Designing an antibody against a Streptomyces HDIG domain-containing metalloprotein

The starting design is an antibody Fv whose loops sit across helices and loops of a Streptomyces HDIG domain-containing metalloprotein, possibly a single domain of it. All structures and binding effects here are computed, not measured.

Target: MPSALDTPQGAAELAESLLPPLGNRWLHTQAVAARAQELAGAVSEADRDLLVAAAWLHDIGYAPELRDTGFHPIDGARHLETLGAPARLVRLVAHHSGAVYEAEQRGLTAELAVY

Starting design: VH: EVQLVESGGGLIQPGGSLRLSCVVSGFSFRTDPVSWIRQAPGKGLEWVSVIVGKRVTAYADSVKGRFTISRDSSQNTLYLQMNSLRAEDTAVYYCARGSRFLDAWGQGTLVTVSS VL: DIQMTQSPSPLSASVGDRVTITCQASQDISKHLNWYQQKPGKAPKLLIHDASKLEAGVPSRFSGSGSGTDFTFTISSLQPEDIATYYCQQGDFDSSTFGGGTKVEIK

Predicted structure:
């Protein structure tokens, strides 16, 4: 059964509650989500909604209220985990572009490896 | 300090409607979900519903289609609209901060559904 | 739905005893199991989240352990103020299930 948090609509509504004050992050998020929607045909039907949801949520860790480690992939993933989001969505947010390299630069490799 | 205060409980006949309120302070609806939990007299705890942000919601199967969780525009009060009430809905209704785990609770408001 | 089976219920013990309550999930829930205390006439209080993480202000005599399907809640030395019903609970955003509760009494 799909979660309210891993549908395109639910993910977009959650991102909209967190990111608009950040300006360029919100614009970037909308663009990434639109691109994910364009690419949805390249994945299974079951994964299409997850891809779009992850795109909406990938940068939520930049929201000031979510700051924990200061590293947005981990901070976003921790928030989604606390909400009880599906594990696949949490992992996609934790591991989005460049996360492993940047975790090494920040000394957070053990924290990221949890995901 | 986190506070949640429920109100609006009372005695109602089967088939009737009632609206519960939960006034919150000390945390943000932008990030933190709020749930309704109920406890029938002498019985255990039962999850009812959750909201995060404006409209990201979920419901227990036992209340789907009859209960609606919502929040006001001031972002400090949430509501549980309960329609088509049944005797089995008789319970103390708590609001609590959280979703996967519930780390702050109100004192509850009693709803009695009886002829 | 995930079923949560909690035992024993009820439980009677003396001040100073080690008290153990178990909770079994019908499927693997990783470490996403929480423990609550409810005193008569009061709202529940979260004691432990994610199997073993003690909430701030909760006495160190309370502890939790487990993962997968089998979880344990322990009071290392029962005190008179620990008279309460204890609930385990698992959930995600879209659903939540509580165990049936364990009423702890002092004899």

Numbering is sequential along each chain. Heavy-chain R30 and R55 form salt bridges with target E65 and E13, while heavy-chain CDR-H3 meets target residues 81 to 84. Light-chain F93 rests on target A4, L5 and L83, and light-chain D94 hydrogen-bonds to target S3 and A4. Each trial mutates the working design, the best so far.

1. What is the expected effect of heavy-chain S to G at position 99, heavy-chain F to Y at 101 and light-chain F to M at 93? Result: Expected to diminish binding greatly. S99 normally hydrogen-bonds to the target's L83 backbone, F101 touches target T82, and F93 covers a nonpolar patch. The variant cannot be placed reliably, but losing the serine hydroxyl and the F93 ring may contribute.

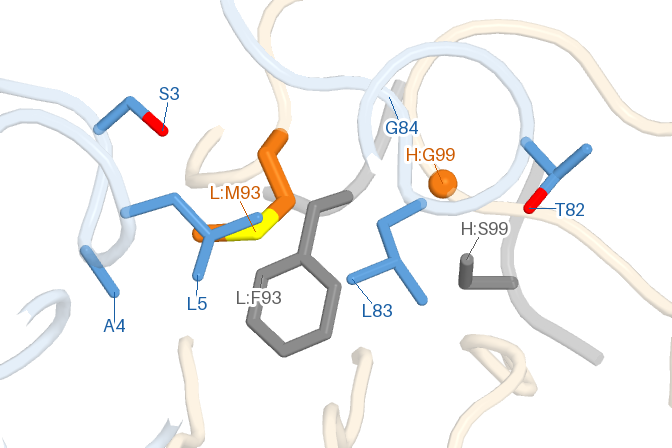
Light-chain F93M and heavy-chain S99G near target A4, L5 and L83, with old side chains gray, new ones orange and target residues blue. Here and below, any dashes link polar atoms that lie close in one sampled model; some don't hold up in repeat predictions, and the text doesn't count them.

2. How does a variant with heavy-chain R to I at position 30, heavy-chain V to M at 52 and light-chain F to Y at 93 stack up? Result: Predicted to be far behind the working design. Its pose is uncertain. Isoleucine cannot reproduce R30's salt bridge to target E65, methionine lengthens a residue grazing target L14 and L83, and tyrosine brings a hydroxyl to nonpolar surroundings.

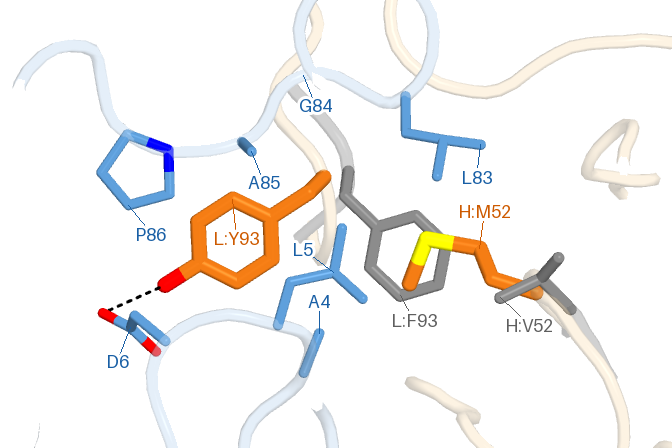
Light-chain F93Y and heavy-chain V52M near target A4, L5, L83 and G84.

3. Does binding rise after heavy-chain V to I at position 56 and light-chain D to T at 92? Result: Yes, predicted binding rises. In CDR-H2, I56 keeps valine's contacts with target A4 and E13 and also reaches L14, so its extra carbon plausibly improves nonpolar packing. T92 only brushes target L83 and G84, whereas aspartate rested against G84. Either mutation could be responsible, and both enter the working design.

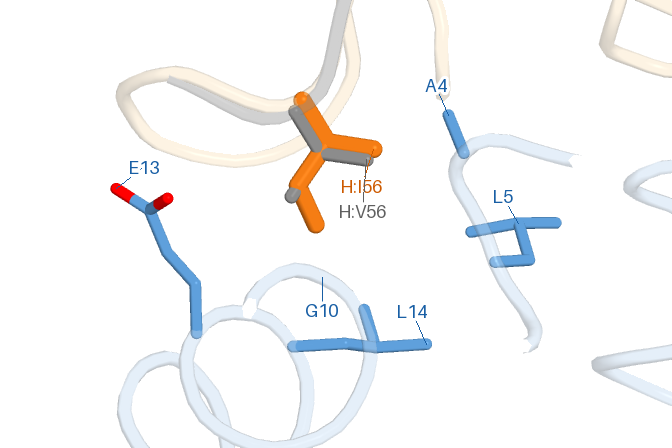
Heavy-chain V56I near target A4, E13 and L14.

4. What happens with heavy-chain T to G at position 31, V to I at 52 and R to K at 55? Result: Predicted binding deteriorates sharply. No dependable pose emerges. T31 lies against target L18, E65 and L66 in the working design, packing that glycine cannot supply. V52 and R55 only skim target L83 and E13 there, so their part is unclear.

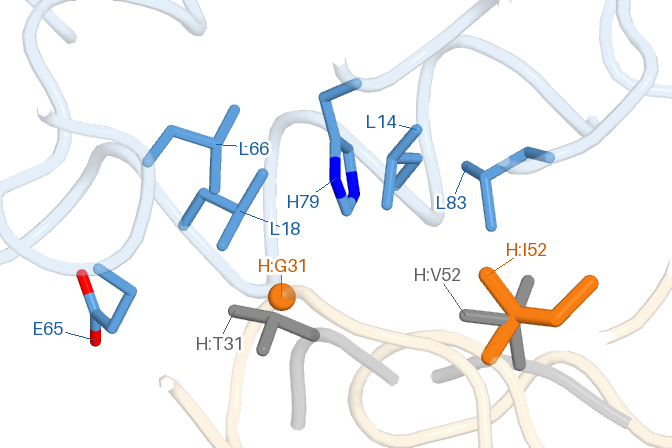
Heavy-chain T31G and V52I near target L18, E65, L66 and L83.

5. Is binding preserved, improved or reduced following heavy-chain F to M at position 29, T to I at 31 and P to A at 33? Result: Predicted to be improved. Within CDR-H1, I31 gives up target L18 but retains E65, L66 and the backbone hydrogen bond to H79. A33 touches target L83 less than proline does, and neither residue at 29 makes lasting contact. Heavy-chain I56 gains target G10. Isoleucine may suit L66's nonpolar surface, or the loop may settle differently. All three mutations carry forward.

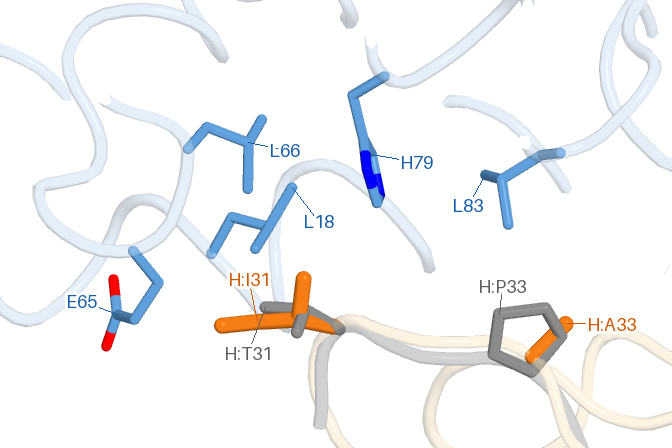
Heavy-chain T31I and P33A near target E65, L66, H79 and L83.

6. Does binding survive heavy-chain I to T at position 31, light-chain F to I at 93 and light-chain D to G at 94 intact? Result: No, it is predicted to weaken greatly. The variant finds no convincing placement. Earlier designs accommodate T31, so suspicion falls on CDR-L3, which loses both the ring against target A4 and L5 and the carboxylate beside target S3.

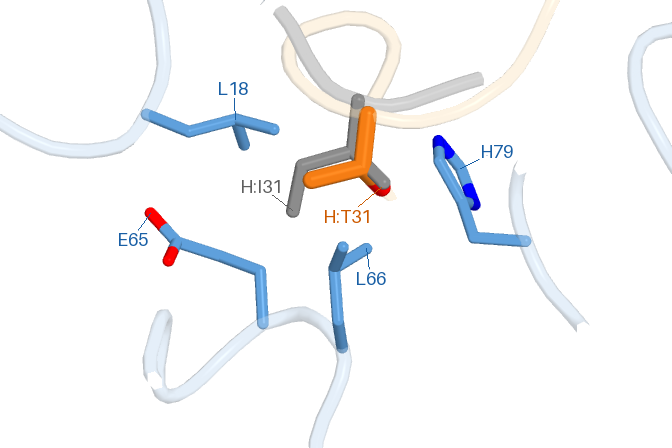
Heavy-chain I31T near target L18, E65, L66 and H79.

7. What is the expected effect of heavy-chain I to F at position 56 and F to R at 101? Result: Expected to diminish binding greatly. I56 fits among target A4, L5, G10, E13 and L14, where a rigid ring may be too bulky. Arginine replaces the ring against target T82 with a flexible, charged group. Without a trustworthy pose, both explanations are tentative.

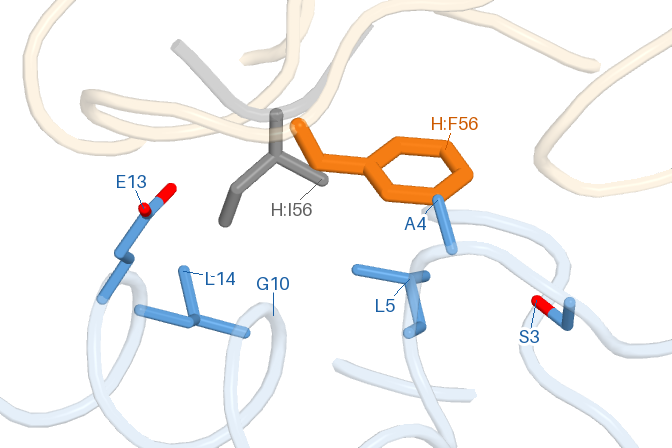
Heavy-chain I56F, laid onto the earlier design's pose, near target A4, G10, E13 and L14.

8. How does heavy-chain R to L at position 30 with light-chain D to S at 94 stack up? Result: Far behind, by prediction. L30 loses the salt bridge to target E65 and merely grazes S17. S94 keeps neither of aspartate's hydrogen bonds to target S3 and A4. Light-chain F93 also loses target A4 and its backbone bond to L83, suggesting a wider loosening.

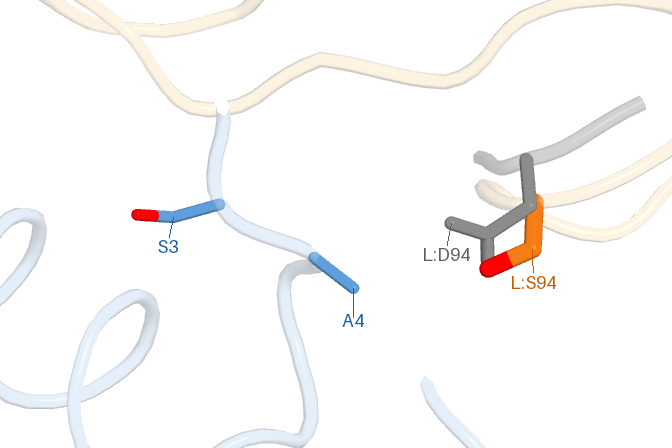
Light-chain D94S near target S3 and A4.

9. Does binding rise after heavy-chain R to L at position 55, heavy-chain I to M at 56 and light-chain F to T at 93? Result: No, predicted binding falls steeply. The pose is unresolved. Leucine cannot replace R55's salt bridge with target E13, methionine trades I56's branched shape for flexibility, and threonine offers target A4 and L5 much less nonpolar surface.

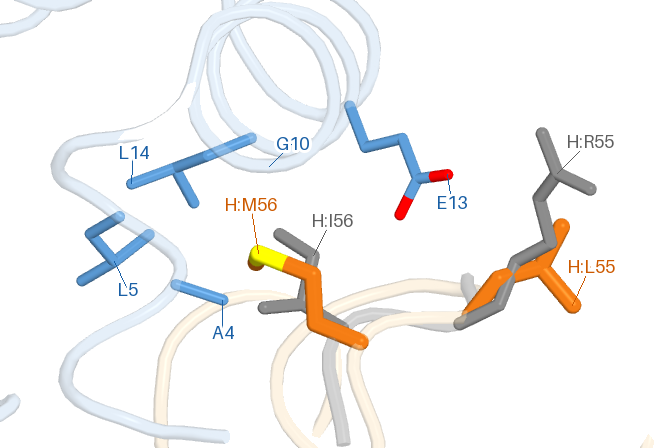
Heavy-chain I56M and R55L near target G10, E13 and L14.

10. What happens with heavy-chain R to K at position 30 and R to L at 100? Result: Predicted binding deteriorates. K30 preserves the salt bridge to target E65 and adds a hydrogen bond to the S17 backbone. L100 still touches target G84 but loses arginine's bond to the E81 backbone, making it the likelier cause. Heavy-chain F101 also leaves target T82, and light-chain F93 loses its backbone bond to target L83.

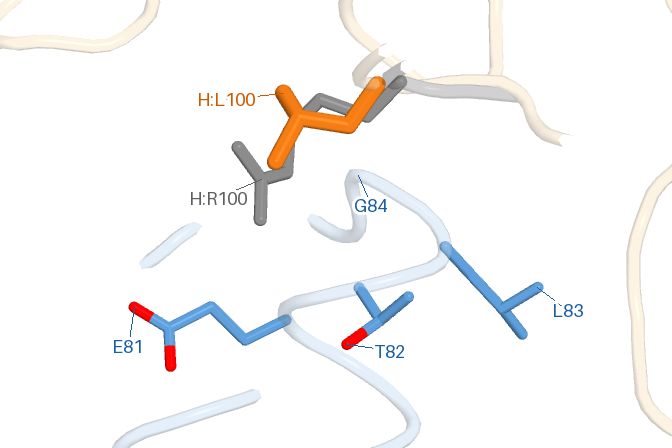
Heavy-chain R100L near target E81, T82, L83 and G84.

11. Is binding preserved, improved or reduced following heavy-chain I to M at position 31 and F to G at 101? Result: Predicted to be reduced. M31 still meets target E65 and L66, but the backbone hydrogen bond to H79 disappears. G101 has no side chain to lay against target T82. Either loss could matter.

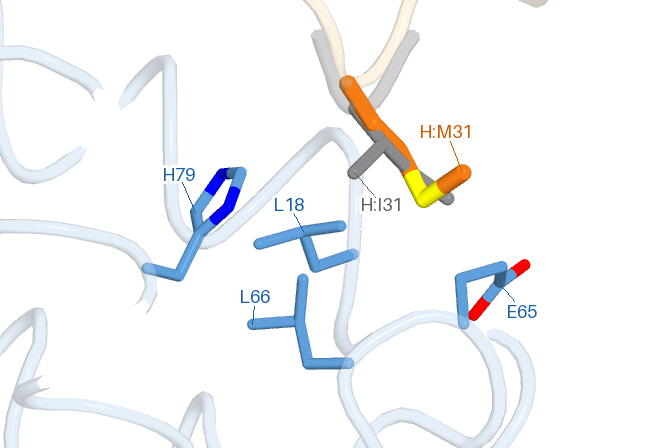
Heavy-chain I31M near target E65, L66 and H79.

12. Does binding survive heavy-chain R to E at position 100 and light-chain F to R at 93 intact? Result: No, the prediction is much weaker binding. No clear pose is found. Glutamate cannot donate arginine's hydrogen bond to the target's E81 backbone and may be repelled by that acidic residue. R93 brings charge where phenylalanine covers target A4 and L5.

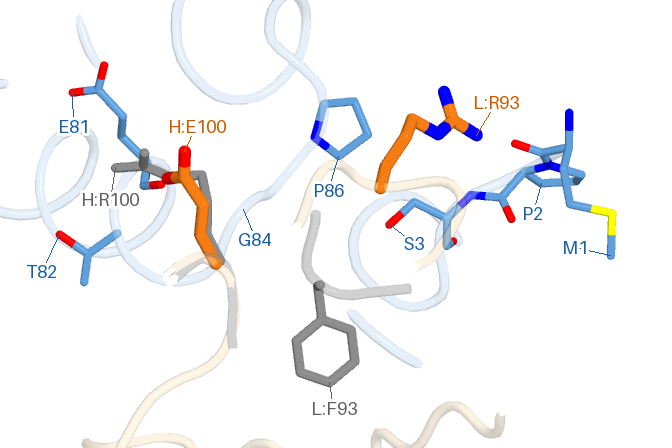
Light-chain F93R and heavy-chain R100E, laid onto the earlier design's pose, near target S3, E81, T82 and G84.

13. What is the expected effect of heavy-chain R to Y at position 55 and R to L at 100? Result: Expected to diminish binding greatly. Y55 touches target E13 and bonds to it through its backbone, but the salt bridge is gone. As in trial 10, L100 loses its bond to target E81 and light-chain F93 its bond to target L83. The larger drop here suggests that charge at 55 matters.

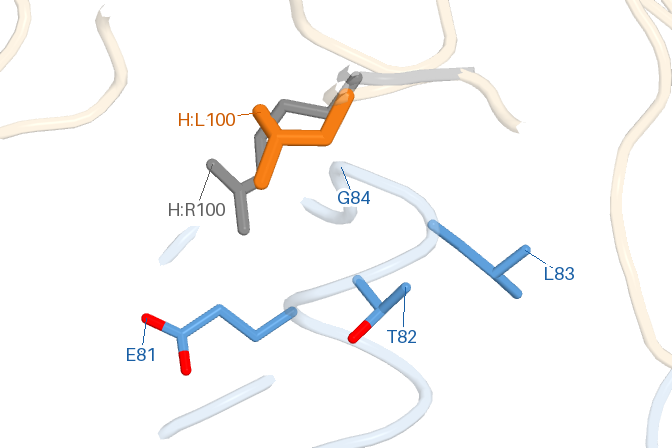
Heavy-chain R100L near target E81, T82, L83 and G84.

14. How does a variant with heavy-chain D to N at position 32, A to T at 33 and G to Q at 53 stack up? Result: Predicted to be far behind. Unlike glycine, Q53 reaches target E13, L14 and S17, hydrogen-bonding to the last. Position 32 still has no persistent contact, and 33 still grazes target L83. However, heavy-chain I31 loses its bond to target H79, and heavy-chain F101 leaves target T82. The added bulk may displace these established contacts.

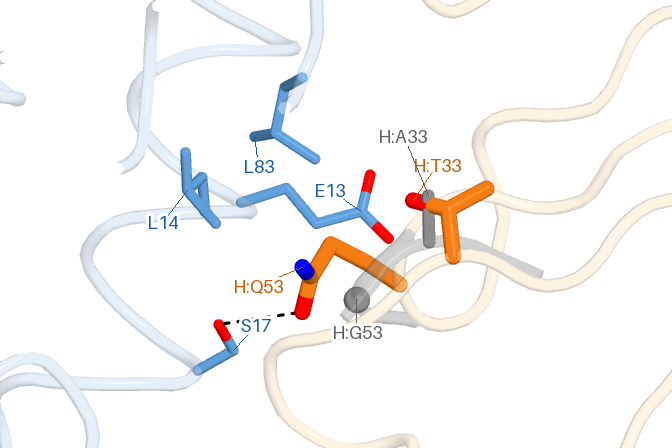
Heavy-chain G53Q and A33T near target E13, L14, S17 and L83.

15. Does binding rise after heavy-chain I to V at position 31 and I to F at 56? Result: No, predicted binding falls steeply. Valine trims the side chain against target E65 and L66, though similarly sized threonine is accommodated there earlier. As in trial 7, a variant carrying F56 has no reliable pose, hinting that the space beside target G10 and L14 is tight.

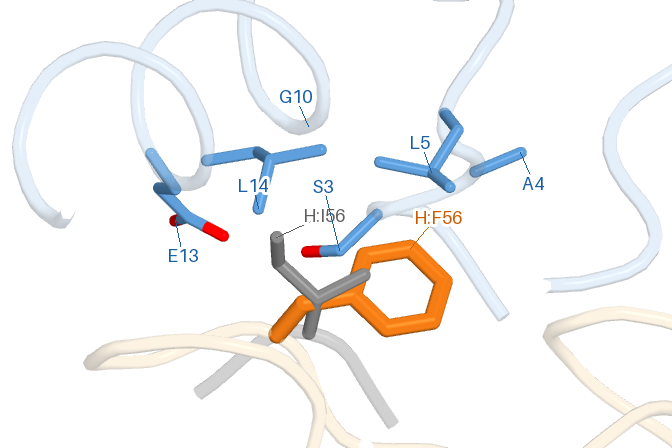
Heavy-chain I56F near target A4, G10, E13 and L14.

The best design comes from trial 5 and combines heavy-chain F29M, T31I, P33A and V56I with light-chain D92T. It is predicted to bind far better than the start, with a confidently modelled interface.

Final design: VH: EVQLVESGGGLIQPGGSLRLSCVVSGFSMRIDAVSWIRQAPGKGLEWVSVIVGKRITAYADSVKGRFTISRDSSQNTLYLQMNSLRAEDTAVYYCARGSRFLDAWGQGTLVTVSS VL: DIQMTQSPSPLSASVGDRVTITCQASQDISKHLNWYQQKPGKAPKLLIHDASKLEAGVPSRFSGSGSGTDFTFTISSLQPEDIATYYCQQGTFDSSTFGGGTKVEIK

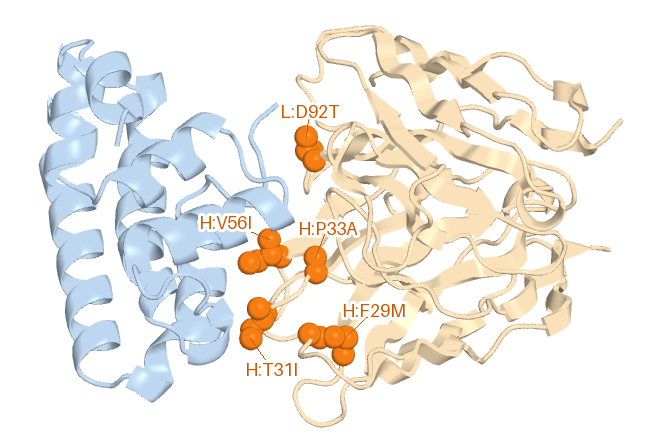
The whole final complex, with the target pale blue, the binder pale orange and side chains that differ from the start as orange spheres.

Because mutations come in groups, preferences at single positions are inferences. The predictions favor positive charge at heavy-chain 30 and 55, facing target E65 and E13. They favor isoleucine at heavy-chain 31, against target L66 with its backbone bonded to H79, and at heavy-chain 56, beside target G10 and L14.

Along target residues 81 to 84, they favor hydrogen-bonding side chains at heavy-chain S99 and R100 and the ring of heavy-chain F101. Light-chain F93 covers target A4 and L5 while its backbone pairs with L83 and G84, and light-chain D94 supplies hydrogen bonds to target S3 and A4.

The predictions favor avoiding a ring at heavy-chain 56, added bulk around heavy-chain 33 and 53, replacement of light-chain F93, and leucine in place of the interface arginines.